Designing a nanobody against a Clp protease subunit

The site on the ATP-dependent Clp protease proteolytic subunit from Sphingomonadales posed a problem of competition with water. Its helices and loops presented many charged side chains and exposed backbone groups, and a binder covering such a surface has to make up for the water it displaces.

Target sequence: MQFFKLAAVALFFMMQFNVERAVSQEVDGVGDQEEVSRDEVDEGEDYGVIFLFGSINDKSINFLMQTINNMQKRDVDRIWLVINSGGGTVESALSFYNMVQSFDVKLDTYNVGQASSAAAMMFLSGERRVMAPNSYFMIHDITTNAGTVDEYGLKNKLELMNSLQNAYTRIYSKETGITLERVRKLMRDVTYLDEKSCMEMNFCTEVSYAELPKESFYASVSEDGATYVFPVR

Starting nanobody sequence: QVQLVESGGGLVQPRGSLRLSCAASGFLSDYKYVSWYRQAPGKEREMVSTITSYGGPTNYSDSVKGRFTISRDNAKNTVYLHMNSLKPEDTAVYYCNAYKKRDDPWGQGTQVTVSS

Backbone model:
């Protein structure tokens, strides 16, 4: 709200480029416009933190996008997306990846347990892609439920699956630098990566216990909604 | 955006060797990976090899695996492609590319021609 008071903008034009860091440290006060005091303004205040645990589908992605928007409205411009998920709807994860390419805020992803299947796509949406020790990452071929269909319906389902498979393959290749042919094989074989192999294949950029800020906006997101947890002293 | 400049291409006999260089105007360590691509006449550009900014893993297409080696020299801000046991099928323009989100610079390419 008023944490970037402004003098930073004027100083910016006068080429005093160190002041942005200092602005985040001076707020102290319960009862400002916000529900929570920001007297512990530090490096962590530059990040919002969102936990995405559980299944990925249109509901969870919708709540996730709303949560990101709400944080951006509060001048949170960097986000940790903390992931523990076995996946879910292929199209939903794909839509999130594409939306992140148009986001104005930096997204970093942090795998704290698993990032499997569609969740692997969510993990790859981050600029920093941090894998906690002892977590794993899994990719495999797209699957679908054909349901009750006639022969033509089955052919149309296959065409859709091929389109989705190709989209995932291209994205995995682009984000890692692995060739399309090798990505196809990794997916066909159902490949599990630990922290070492994730780094070796460039699916993650770091292996660490990431230090999440204690004094920042936190949210938990699932298909059931979003729960916001503001900083406490 | 960094500028990438390839060099080291030329005419070489089959089973010969070449070393390609990709020099960058800025820090390649700011990028997720650096790749060599190639494009033969009438064909689509294909990824040949990659090396990550971490000094870590390398990747190769099946057609060059065992014959080509990608490496980097951080002090010179340069990535190399060491090409051995060259075949006529390796004839192409070779391009250097660096990737990070929304920033994907390409070099202008260097011609490699493998002929008797």
């Amino acid at each position: 709200m008023q944490f970037f008071k402004l003098a930073a903008v004027a100083l910016f034009f006068m080429m005093q480029f160190n002041v942005e860091r200092a602005v985040s440290q001076e707020v102290d006060g319960v009862g400002d416009q916000e529900e929570v005091s920001r007297d512990e303004v530090d490096e962590g205040e530059d990040y919002g933190v969102i936990f995405l645990f559980g299944s990925i589908n249109d509901k969870s992605i919708n709540f996730l996008m709303q949560t990101i928007n709400n944080m951006q409205k509060r001048d949170v411009d960097r986000i940790w997306l903390v992931i523990n998920s076995g996946g879910g709807t292929v199209e939903s994860a794909l839509s999130f990846y594409n939306m992140v390419q148009s986001f104005d805020v930096k997204l970093d992803t942090y795998n704290v347990g698993q990032a499997s299947s569609a969740a692997a796509m969510m993990f790859l949406s981050g600029e920093r892609r941090v894998m906690a020790p002892n977590s794993y990452f899994m990719i495999h071929d797209i699957t679908t439920n054909a349901g009750t269909v006639d022969e033509y319906g089955l052919k149309n389902k296959l065409e859709l699956m091929n389109s989705l498979q190709n989209a995932y393959t291209r994205i995995y290749s682009k984000e890692t630098g692995i060739t399309l042919e090798r990505v196809r094989k990794l997916m066909r074989d159902v490949t599990y990566l630990d922290e070492k192999s994730c780094m070796e294949m460039n699916f993650c950029t770091e292996v660490s216990y990431a230090e999440l800020p204690k004094e920042s906006f936190y949210a938990s997101v699932s298909e059931d909604g979003a729960t916001y947890v503001f900083p406490v002293r | 955006q960094v500028q990438l400049v390839e060099s080291g291409g030329g005419l070489v006999q089959p089973r010969g060797s070449l070393r390609l260089s990709c020099a960058a105007s800025g820090f390649l360590s700011d990028y997720k990976y650096v790749s060599w691509y190639r494009q033969a006449p009438g064909k689509e550009r294909e990824m040949v090899s990659t090396i990550t900014s971490y000094g870590g893993p390398t990747n190769y297409s099946d057609s060059v695996k065992g014959r080509f080696t990608i490496s980097r020299d951080n002090a010179k801000n340069t990535v190399y492609l060491h090409m051995n046991s060259l075949k006529p099928e390796d004839t192409a323009v070779y391009y250097c590319n660096a990737y990070k989100k929304r920033d994907d610079p390409w070099g202008q390419g260097t011609q490699v021609t493998v002929s008797s």

Residues are numbered sequentially along each chain, not by an antibody scheme. Every binding outcome here came from a computed assessment of a predicted structure, and neither was measured.

In the starting model, binder Y33 in CDR1, T50 in CDR2, and Y99 and D104 in CDR3 gathered around the target stretch from K174 to G177, where a helix gave way to a loop. Each step applied one or more binder mutations to the incumbent, the best design up to that point.

Step 1. Predicted affinity for the Y54K, N59S, K101Y variant went up, making it the incumbent. In CDR3, K101 had rested against target Q101, whereas Y101 hydrogen-bonded to the backbone of target V105 and S125 and lay against G126 and E127. In CDR2, position 54 lost its packing with target M199, and position 59 its hydrogen bond to target R182. Binder K32 also lost a salt bridge to target E175. The new tyrosine's fit along the loop was a plausible source of the gain, though it was not tested alone.

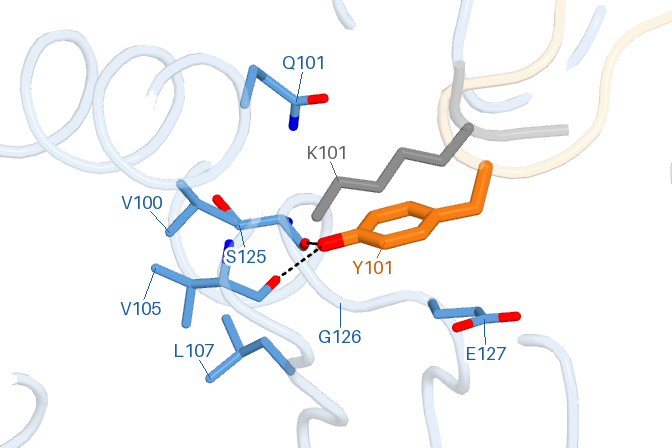
K101Y near target V105, S125, G126 and E127, with the old side chain in gray, the new one in orange and target residues in blue. Dashes in these pictures mark polar contacts in a single prediction; the description keeps to bonds found in a majority of the models.

Step 2. For the Y99N, D104Q variant, the computed affinity declined sharply. In the incumbent's CDR3, Y99 had packed against target K174 and E175 and hydrogen-bonded to the latter, while D104 formed a salt bridge with K174. The variant could not be placed reliably on the target. Removing both ring and charge may have weakened the hold on this helix end.

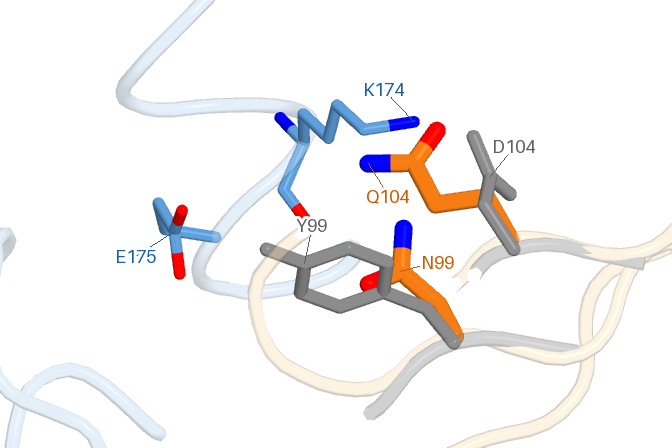
Y99N and D104Q laid onto the earlier design's pose, beside target K174 and E175.

Step 3. When it came to P57R with Y101S, modelled binding got much worse. P57 in CDR2 had only grazed target E200, while Y101 had covered the loop at target G126 and E127. Serine kept a hydroxyl but probably lacked the reach of tyrosine. With no dependable model of the complex, the arginine could not be cleared of blame.

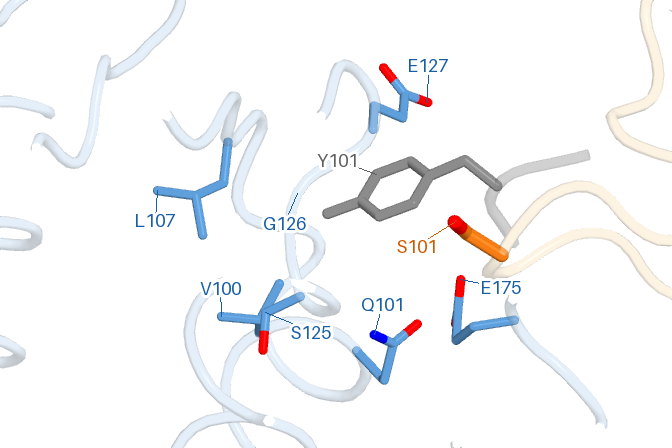
Y101S with target S125, G126 and E127.

Step 4. Predicted affinity for the S59N variant stayed about the same, and the incumbent was kept. Serine had brushed target G177 and T179, and the restored asparagine leaned on I178. Elsewhere, binder Y101 lost its bond to target S125, and binder R102 its salt bridge to target D104. This reversal suggested that N59S had contributed little in step 1.

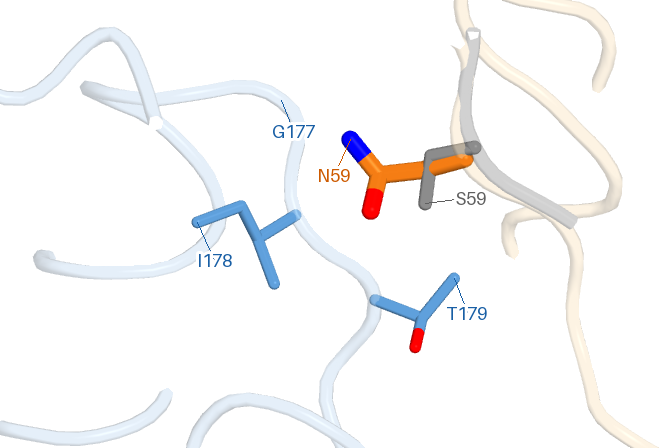
S59N beside target G177, I178 and T179.

Step 5. For the S59Q, D104W variant, the expected affinity declined steeply. Q59 reached further than serine, meeting target I178 and hydrogen-bonding to R182. Binder W104 lay against target K174, in place of the aspartate's salt bridge. Since position 59 had gained contacts, the lost charge pair or the tryptophan's bulk seemed the likelier cause, but the mutations were not separated.

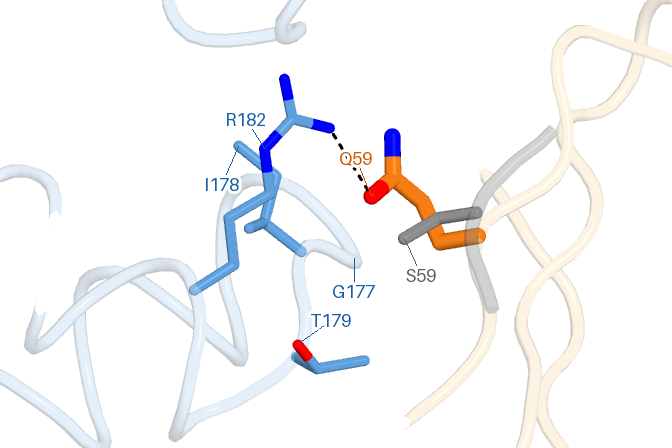
S59Q with target G177, I178, T179 and R182.

Step 6. With Y33P, R102Y and D104N, predicted binding got far worse. Y33 had hydrogen-bonded to the backbone of target K174 and packed against K174, T176 and G177. R102 in CDR3 had bonded to the backbone of target V100 and V105 and paired with the target's D104. The binder's own D104 lost the charge it had offered target K174. No credible arrangement emerged, perhaps because several anchors were disturbed at once.

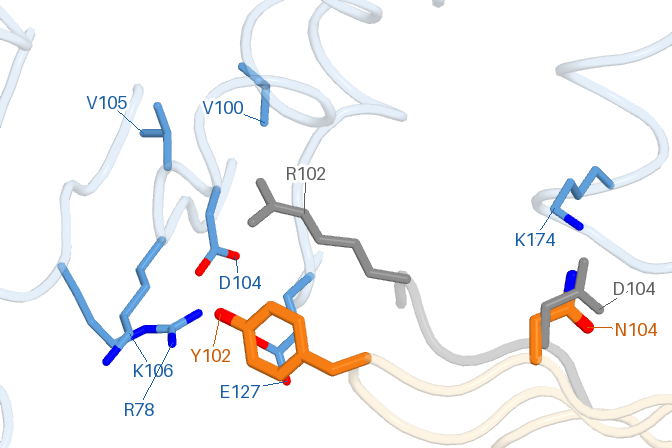
Binder R102Y and D104N overlaid on the earlier design's pose, with target V100, D104, V105 and K174.

Step 7. Predicted affinity for the Y33F, T50D, Y101F variant went down a long way. All three original residues had hydrogen-bonded to target backbone, T50 doing so at G177. Phenylalanine has no hydroxyl, and a charged aspartate cannot donate a hydrogen bond as threonine does. The result hinted that these donors mattered, although the variant's placement was too uncertain to show which.

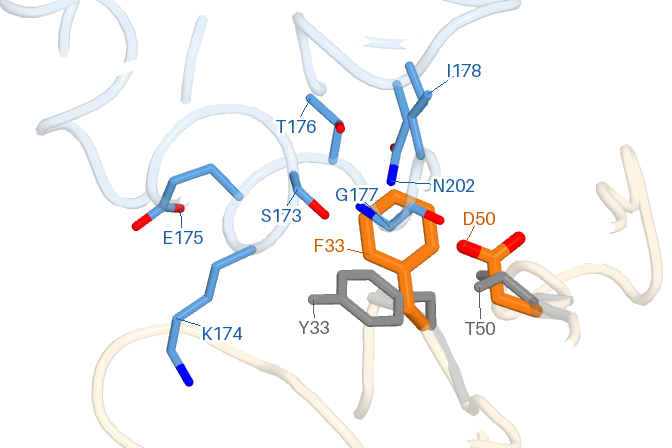
Y33F and T50D laid onto the earlier design's pose, near target K174, T176 and G177.

Step 8. For the Y99D, Y101F variant, the modelled affinity declined heavily, and no trustworthy complex was found. Aspartate at 99 would have replaced a packed ring with a negative charge beside target E175. Phenylalanine at 101 lacked the hydroxyl suited to the backbone of target V105 and S125. Either could have contributed.

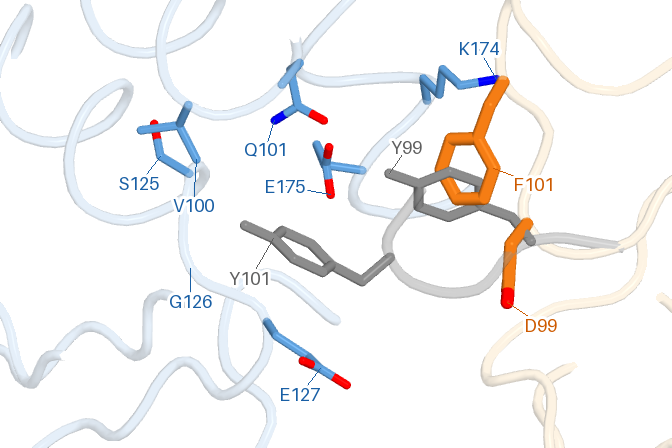
Y101F and Y99D overlaid on the earlier design's pose, with target S125, G126, E127, K174 and E175.

Step 9. As for K32L with Y33R, computed binding got worse. K32 in CDR1 had hydrogen-bonded to the backbone of target E127 while sitting near the like charge of R129. Leucine only skimmed target R129 and T205. R33 kept the bond to target K174's backbone and the contact with G177, but no longer packed against K174 or T176. Both the missing ring and the lost lysine bond were possible costs.

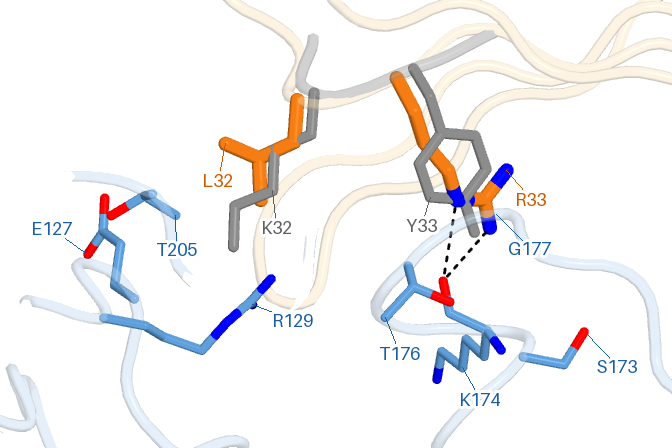
Y33R and K32L among target E127, R129, K174, T176 and G177.

Step 10. Predicted affinity for the Y99Q, Y101K variant went down markedly. The tyrosines had covered target K174 and E175 on one side and G126 and E127 on the other, and without them the model found no convincing fit. Flexible polar chains can form hydrogen bonds, but presumably made poor substitutes for flat, rigid rings.

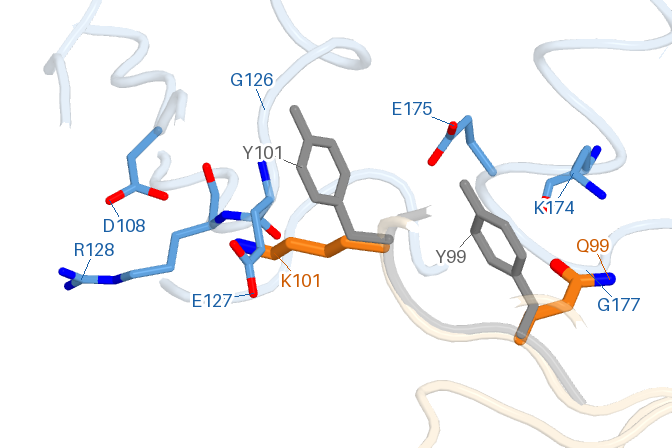
Y101K and Y99Q laid onto the earlier design's pose, near target G126, E127, K174 and E175.

Step 11. For the K32A, S59G variant, the expected affinity declined. A32 gave up the bond to target E127's backbone and made only glancing contact with N202. G59 lost even serine's light touch on target G177 and T179. Shortening both side chains apparently cost more than any relief of repulsion from target R129 returned.

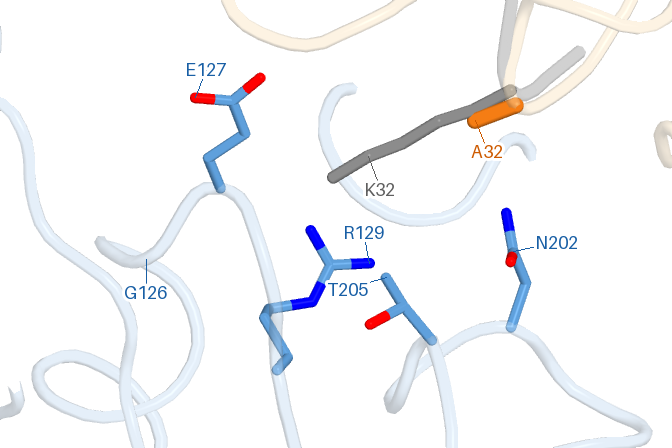
K32A with target E127, R129 and N202.

Step 12. When it came to Y99V, modelled binding got worse. Valine scarcely reached target K174 and lost both the packing and the hydrogen bond at E175. Other contacts shifted, with binder K32 trading target E127's backbone for a salt bridge to E175. As a lone mutation, this gave direct support for tyrosine at 99, probably for its reach, ring and hydroxyl.

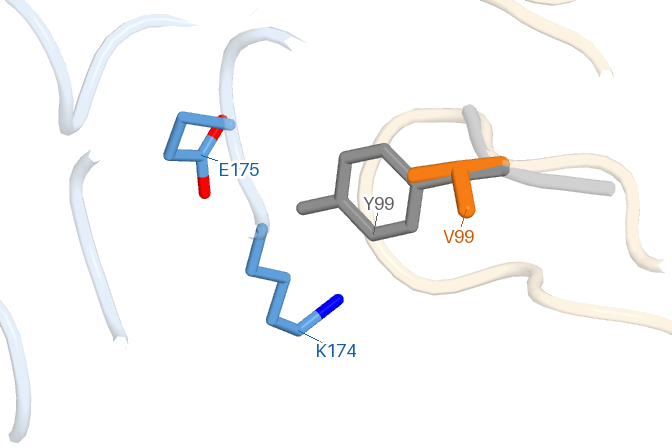
Y99V beside target K174 and E175.

Step 13. Predicted affinity for the T50H, P57V, Y101R variant went far down. Histidine may have crowded target G177, where threonine had fitted closely, and arginine may have suited target G126 and E127 less well than tyrosine. P57 had made little contact. The variant had no reliable pose against which to check these ideas.

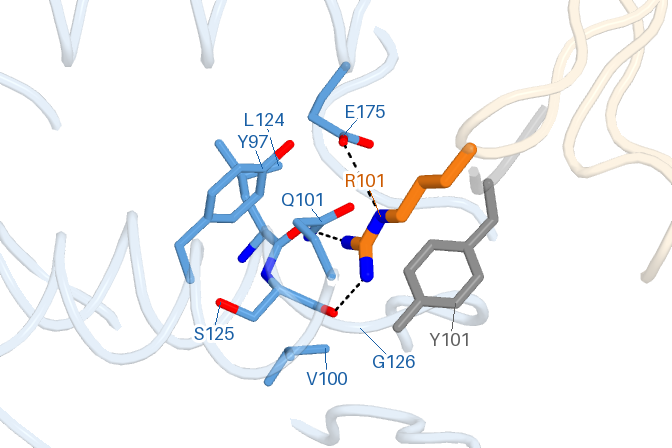
Y101R with target V100, Q101, S125 and G126.

Step 14. For the S59F variant, the computed affinity improved, and it became the incumbent. Where serine had hardly met the target, phenylalanine settled against target G177, I178, M201 and N202. The ring appeared to cover a partly nonpolar patch formed by the isoleucine and methionine. That would also explain why the smaller, polar asparagine had reached I178 without benefit.

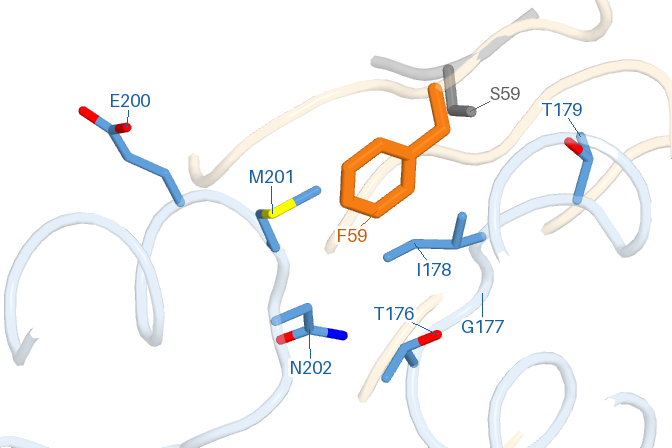
S59F among target G177, I178, M201 and N202.

Step 15. With P57I and Y99R, predicted binding got worse. I57 rested on target E200, as proline did in the incumbent. R99 formed a salt bridge with target E175, but also brought its positive charge against K174. The neutral tyrosine probably suited these adjacent opposite charges better, although a cost from P57I was not excluded.

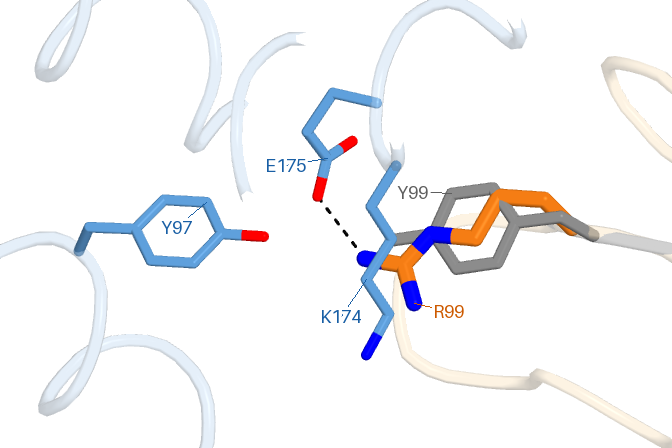
Y99R with target Y97, K174 and E175.

Step 16. Predicted affinity for the K32L, P57T variant went up, and it replaced the incumbent. T57 kept the packing against target E200 and added a hydrogen bond to its backbone. L32 lost the bond to target E127, removed the charge near R129, and bonded through its own backbone to N202. Binder K54 gained a bond to the backbone of target T205, while F59 slipped off target N202. K32L had also been part of the loss in step 9, so its own effect remained unresolved.

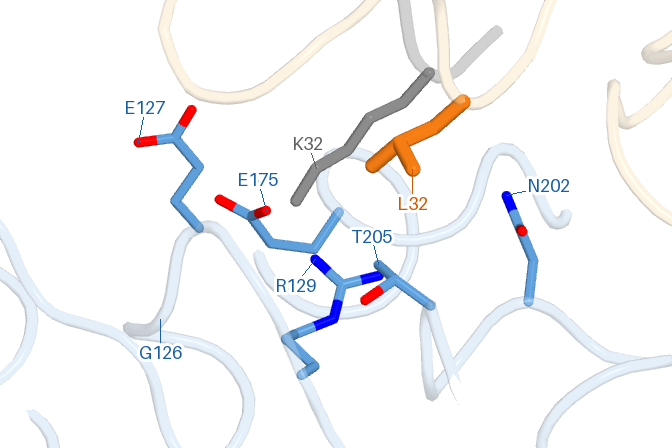
K32L near target E127, R129, N202 and T205.

The best design overall was that of step 16, carrying K32L, Y54K, P57T, N59F and K101Y relative to the start. Its predicted binding was far better than the starting nanobody's, and its interface was modelled with confidence.

Final sequence: QVQLVESGGGLVQPRGSLRLSCAASGFLSDYLYVSWYRQAPGKEREMVSTITSKGGTTFYSDSVKGRFTISRDNAKNTVYLHMNSLKPEDTAVYYCNAYKYRDDPWGQGTQVTVSS

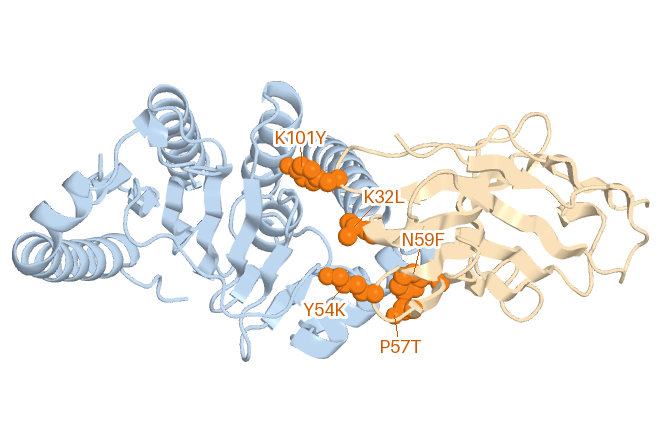
The whole final complex, with the target in pale blue, the binder in pale orange and side chains that differ from the start as orange spheres.

The predictions favored a binder that laid aromatic rings on this surface and hydrogen-bonded to its exposed backbone. Around target K174 to G177, that meant tyrosines at binder positions 33 and 99, a compact threonine at 50 and an aspartate at 104 to pair with the lysine. Binder Y101 covered target S125 to E127, while binder R102 engaged target V100 to V105. Position 59 did best with phenylalanine against target I178 and M201, and leucine at 32 with threonine at 57 was favored as a pair. Only the preferences at 59 and 99 rested on single mutations. The changes to avoid, by these predictions, were replacing the tyrosines at 33, 99 and 101, putting bulk or charge at 50, and removing the charges at binder 102 and 104.